# Editing a minibinder against citrate lyase holo-[acyl-carrier protein] synthase

The target is citrate lyase holo-[acyl-carrier protein] synthase from Candidatus Gerdarchaeota archaeon.

Target sequence: MPTNNSAIRKQLLKAREILWQEKLELSKKSNKVIASLQLNVPGWPKTTQRIERVKDTVITSFYNFLVQKGIESTYTFFSNNVFGTVPFFLFDSPADKIKQLAIEFEENYPIGRFIDIDILNKKQEFVEREKKRQCFFCGRLAIDCMREKRHSIEDLRRYFDEKLSDFLAAQPFNSMSFHLLE

Starting minibinder: MITREKLEKAYEELKEALKTNPEAVAMVVYIINKIANRPEFADELEKLKELLREAVKRNPQYEKNSRGALQ

Folding the sequences together gives this model.
Amino acid sequence: MPTNNSAIRKQLLKAREILWQEKLELSKKSNKVIASLQLNVPGWPKTTQRIERVKDTVITSFYNFLVQKGIESTYTFFSNNVFGTVPFFLFDSPADKIKQLAIEFEENYPIGRFIDIDILNKKQEFVEREKKRQCFFCGRLAIDCMREKRHSIEDLRRYFDEKLSDFLAAQPFNSMSFHLLE
Amino acid sequence: MITREKLEKAYEELKEALKTNPEAVAMVVYIINKIANRPEFADELEKLKELLREAVKRNPQYEKNSRGALQ
């Protein structure tokens, strides 16, 4: 097991760089504000069948939320061998407005504590949160929990998996048609 | 894995769901956007786009939820 963590870290860093380049290229080509939506998955692997099923539901929920708010958007997918399905939403609306709406969605959605919606503006700059993200396990600042290693990866992953399973069990309609595509 | 058979089954289920359930619109948009870059599914893509257009004609309230579909 001594080199397994090093190989995983290398794959993760490479996958993040590839994803960043795809986002940057889409931003430049479209001249639109870009939102990317991911789950904050502790540990490895970063994608599973359960995680992809949850993402299917979250993506359609976020799309419907935007429609309800009167925000026009389209979206496309990037397939990543580490992170799985990565949706990019495109907007003509101002980046600050999209960031405010993304935070509202995260704060009010049942599993929103695990959801991270990043906004890239038309200048290819990351839109910062005013309030820093909290750890989904204990409620302290997420950056402090990671820096201090306050929770084992195993504990974080077990909690994460349990909450995703609970979420799927509560979703009667969205699970039927999407399963046919997986 | 996305297959032609799964897309055909999803089409039939969504055609029925669109008669009564506005949430089905977002699902059609999702599938359209999922296969938009897959040339092996070009026929299925066109069928789903046509399904969406006909659903909007029948129920104009669906139009704003349909706007997220890639060409």
């Amino acid at each position: 097991m001594p080199t397994n963590n090093s190989a995983i870290r290398k794959q993760l860093l490479k996958a993040r760089e590839i994803l960043w380049q795809e986002k940057l290229e889409l931003s430049k080509k479209s001249n639109k504000v870009i939102a990317s939506l991911q789950l904050n998955v502790p540990g490895w692997p970063k994608t599973t069948q359960r995680i992809e099923r949850v993402k299917d539901t979250v993506i359609t929920s976020f799309y419907n939320f935007l429609v309800q708010k009167g925000i026009e958007s389209t979206y496309t997918f990037f397939s990543n061998n580490v992170f799985g399905t990565v949706p990019f939403f495109l907007f003509d609306s101002p980046a600050d407005k999209i960031k405010q709406l993304a935070i509202e969605f995260e704060e009010n959605y049942p599993i929103g504590r695990f959801i991270d919606i990043d906004i890239l503006n038309k200048k290819q700059e990351f839109v910062e949160r005013e309030k820093k993200r909290q750890c989904f396990f204990c409620g302290r600042l997420a950056i402090d929990c990671m820096r201090e290693k306050r929770h084992s990866i195993e504990d974080l992953r077990r909690y994460f998996d349990e909450k995703l399973s609970d979420f799927l069990a509560a979703q009667p309609f969205n699970s039927m048609s999407f399963h046919l595509l997986e | 894995m996305i297959t032609r058979e799964k897309l055909e089954k999803a089409y039939e289920e969504l055609k029925e769901a669109l008669k009564t359930n506005p949430e089905a619109v977002a699902m059609v948009v999702y599938i359209i956007n999922k296969i938009a870059n897959r040339p092996e599914f070009a026929d299925e893509l066109e069928k789903l786009k046509e399904l969406l257009r006909e659903a909007v004609k029948r129920n104009p309230q669906y139009e704003k939820n349909s706007r997220g579909a890639l060409q």

All structures and binding outcomes here are computed predictions, and none comes from a laboratory measurement.

## The binder's N-terminus and fourth helix

The first trial, M1K, changes the binder's N-terminal residue and is predicted to stabilize the complex. Methionine and lysine make the same backbone-to-backbone hydrogen bond with target E182, so the contacts do not explain the gain. A polar side chain may simply suit the end of the chain better. The variant becomes the working design, the best so far and the basis for comparison.

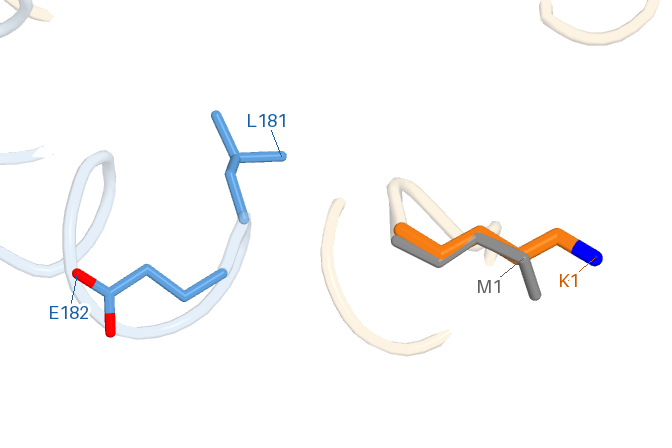
M1K beside target L181 and E182, with the old side chain in gray, the new one in orange and target residues in blue. Only one of the repeated predictions is pictured each time, with dashes for its possible hydrogen bonds; the text follows the consensus of the predictions, so the two can differ.

R67K, in the binder's fourth helix, is predicted to destabilize the complex. Arginine both packs against target E72 and forms a salt bridge with it. Lysine keeps the bridge but loses the packing, which suggests that arginine's broad, flat tip offers something beyond charge. The working design keeps R67.

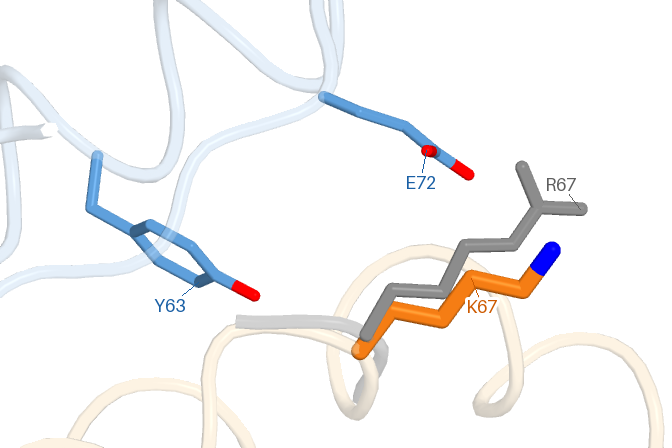
R67K with target Y63 and E72.

In the same helix, K64L is predicted to destabilize the complex substantially. Lysine only grazes target Y63 and V67, whereas leucine rests against target V67, G70 and E72. Elsewhere, binder I2 and I31 reach target L180 and binder N33 reaches target F77, while binder N65 loses its hydrogen bond to target N64. Added packing evidently does not guarantee a better design, and the edit is dropped.

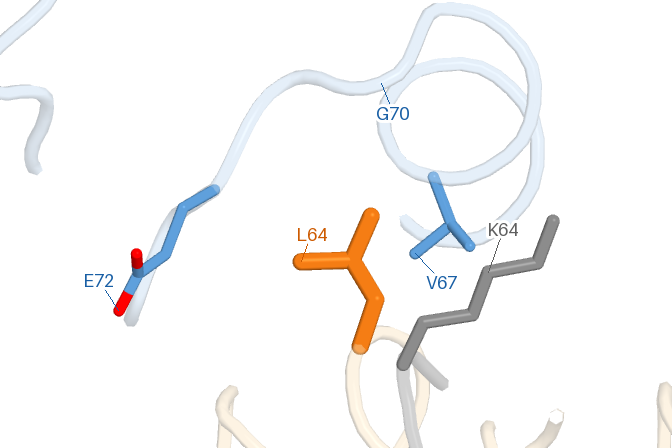
K64L with target V67, G70 and E72.

## The binder's first and second helices

Predicted stability falls with K6H, in the first helix. Both side chains pack against target L180 and L181, and both residues hydrogen-bond to the backbone of L180. The contacts leave the loss unexplained, though a rigid, mostly neutral ring may fit less comfortably than flexible lysine. K6 stays.

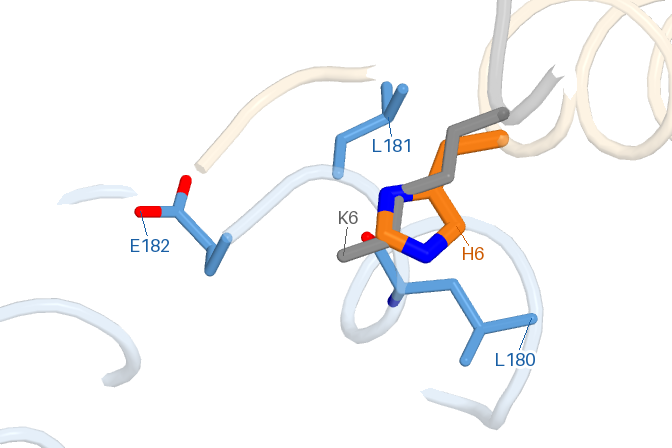
K6H with target L180, L181 and E182.

The next trial places V29T in the second helix, and the complex is predicted to be much less stable. Valine lies against target Y63 and Y75, but threonine holds only Y63. Binder A26 also loses Y63, and binder N33 loses its hydrogen bond to the backbone of target Y75. New packing by binder I2 and L7 on target L180, and by binder M27 on target S177, does not compensate. Threonine is about valine's size, so the likely problem is a hydroxyl where the aromatic rings favor a methyl group. Valine is retained.

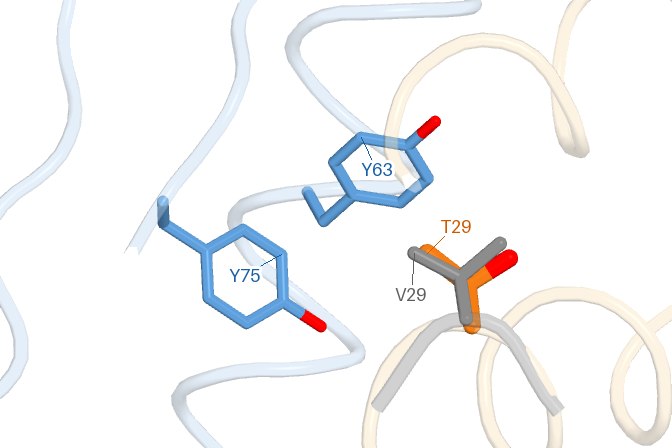
V29T with target Y63 and Y75.

One helical turn earlier, A26Q is predicted to destabilize the complex strongly. Alanine sits snugly against target Y63. Glutamine gives up that contact and merely brushes target T60, N64 and Y75. The helix probably approaches too closely here to house a long polar side chain, and the working design keeps alanine.

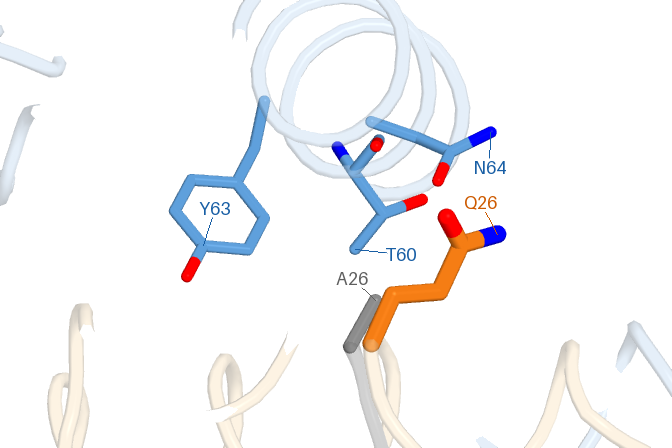
A26Q with target T60, Y63 and N64.

## Around target Y63 and the neighboring strand

N65F, in the binder's fourth helix, brings a large predicted destabilization. Asparagine hydrogen-bonds to target N64 and, through its backbone, to target Y63. Phenylalanine keeps the backbone bond, loses the bond to N64 and spreads over target Y63, L66, V67, G70, I71 and E72. Binder E23 gains contacts with target N64 and binder N33 with target F77, but binder G68 loses its backbone hydrogen bond to target Y63. The ring may force a less favorable fit, and it is not adopted.

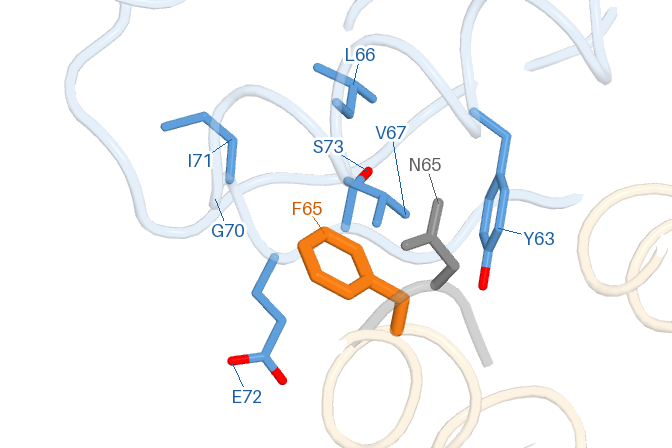
N65F with target Y63, L66, V67 and G70 through S73, with the old binder superimposed on the new pose.

With N33H, in the second helix, the complex is again predicted to be far less stable. Like asparagine, histidine packs on target Y75 and hydrogen-bonds to its backbone, and it adds a bond to target T74. However, binder A26 comes away from target Y63. The bulkier ring may shift the helix at a cost that outweighs the new bond, so N33 remains.

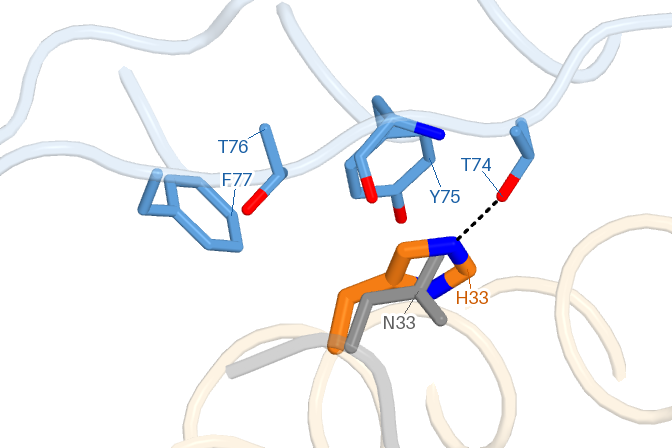
N33H with target strand residues T74 through F77.

Returning to binder position 64, K64N is predicted to destabilize the complex markedly. Asparagine, like lysine, makes only glancing contact with target Y63 and V67. The losses appear elsewhere: binder A26 leaves target Y63, and binder N33 loses its bond to the target Y75 backbone. Since both a nonpolar and a polar replacement fare badly, lysine may act indirectly, through its charge or by supporting the binder's shape. It stays in place.

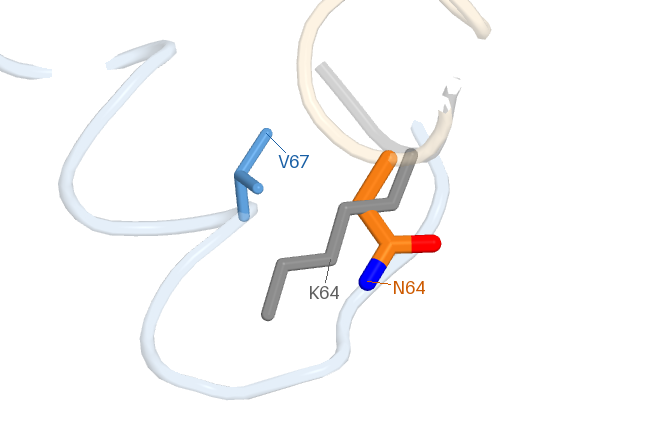
K64N with target V67.

## The central pocket and its edges

Y30R, in the middle of the second helix, is predicted to destabilize the complex severely. Tyrosine nestles among target D56, I59, T60, Y75, F77 and F178, with a hydrogen bond to D56 and a backbone bond to Y75. The arginine variant cannot be placed reliably, so its contacts are unknown. Burying a charge in this largely hydrophobic pocket is plausibly too costly, even with an aspartate nearby. The edit is discarded.

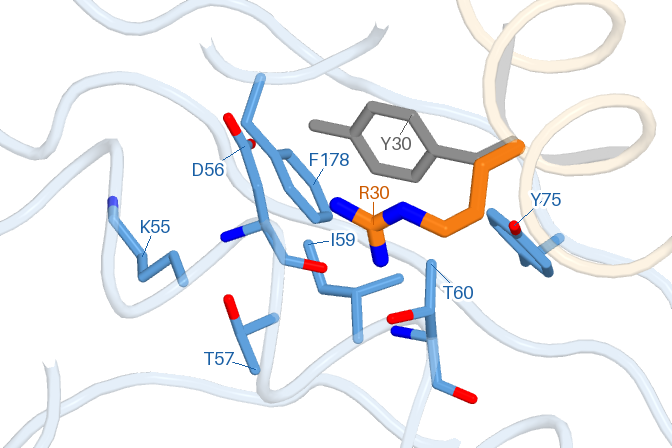
Y30R laid onto the earlier design's pose, with target K55, D56, T57, I59, T60, Y75 and F178.

On the same helix, M27V is predicted to stabilize the complex. In the working design, methionine only skims target S175 and S177, whereas valine packs against target F178. A compact, branched side chain appears to meet that ring better than a long, flexible one. V27 joins K1 in the working design.

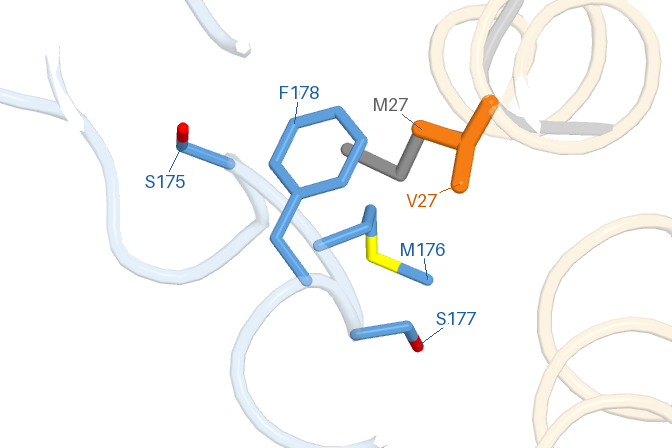
M27V with target S175 through F178.

Back in the fourth helix, R67Q causes a steep drop in predicted stability. Arginine's salt bridge with target E72 disappears, leaving glutamine in faint contact with target Y63, E72 and T74. Binder N65 also loses its packing on target V67, and binder G68 and L70 lose their contacts with target T74. Together with the milder loss for lysine, this suggests that positive charge anchors the segment and arginine supplies it best. R67 is kept.

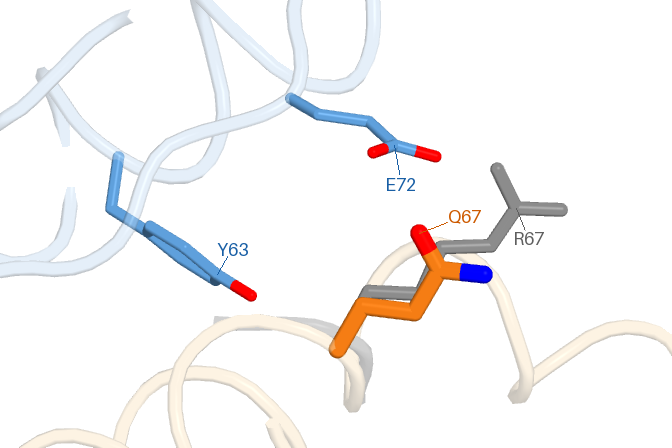
R67Q with target Y63 and E72.

The prediction for Y30L is a more stable complex. Leucine packs against the same pocket residues as tyrosine and keeps the backbone bond to target Y75, but cannot hydrogen-bond to target D56. Binder K34 now forms a salt bridge with D56 and releases target T85, while binder L70 loses target T74. Given the arginine result, a reasonable reading is that the pocket favors a nonpolar occupant, with D56 better served by a neighboring lysine. L30 is carried forward.

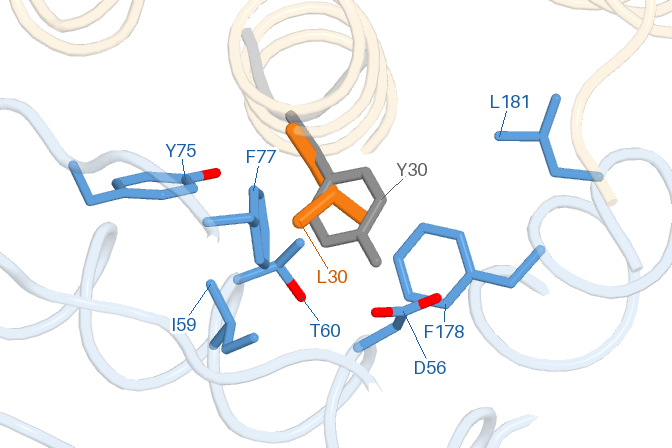
Y30L with target D56, I59, T60, Y75, F77, F178 and L181.

## The target's C-terminus

K1D is predicted to leave the stability of the complex essentially unchanged. Lysine's backbone hydrogen bond with target E182 is lost, aspartate just grazes target L181, and binder K6 no longer packs on target L180. This tolerance suggests that neither that bond nor a positive charge explains the earlier gain from M1K. The working design keeps K1.

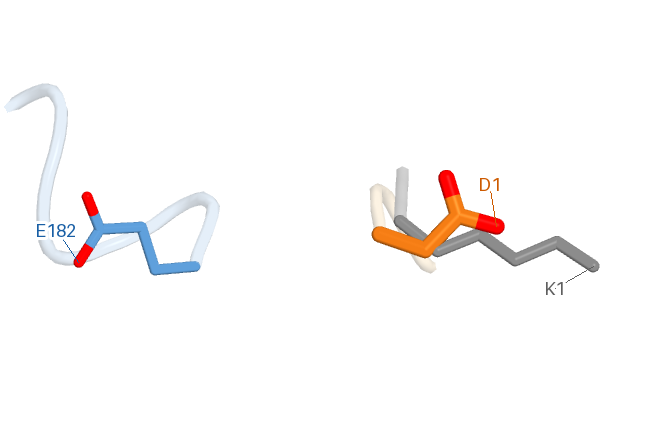
K1D with target E182.

In the first helix, K9F is predicted neither to stabilize nor to destabilize the complex appreciably. Both residues pack against target L180, so lysine's hydrocarbon stem may already provide what the ring offers. K9 stays.

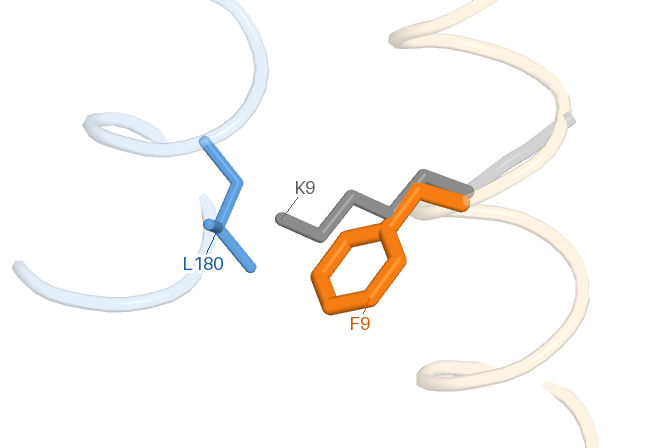
K9F with target L180.

## What this target wants from a binder

The best design combines M1K, M27V and Y30L. It is predicted to form a much more stable complex than the starting minibinder, with a confidently modelled interface.

Final sequence: KITREKLEKAYEELKEALKTNPEAVAVVVLIINKIANRPEFADELEKLKELLREAVKRNPQYEKNSRGALQ

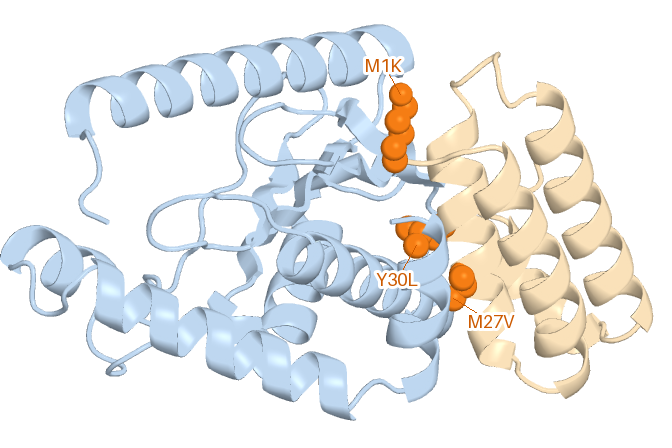
The final complex, with the target in pale blue, the binder in pale orange and side chains that differ from the start as orange spheres.

The predictions favor an interface carried by compact nonpolar side chains on the binder's second helix. Leucine at 30 fills the pocket lined by target I59, Y75, F77 and F178. Valine at 27 meets target F178, valine at 29 lies against target Y63 and Y75, and alanine at 26 allows a close approach to target Y63.

Around this core, the favored polar residues are binder N33 at the backbone of target Y75, binder K34 paired with target D56 and binder R67 paired with target E72. Binder K6, K64 and N65 also outperform the replacements tried. Position 1 accepts either charge, and position 9 accepts lysine or phenylalanine.

The predictions argue against a charge at binder position 30, a hydroxyl at 29, a long polar side chain at 26, rings at 6, 33 or 65, and loss of the positive charge at 64 or 67. New contacts are a poor guide when they come at the expense of the existing fit around target Y63 and Y75.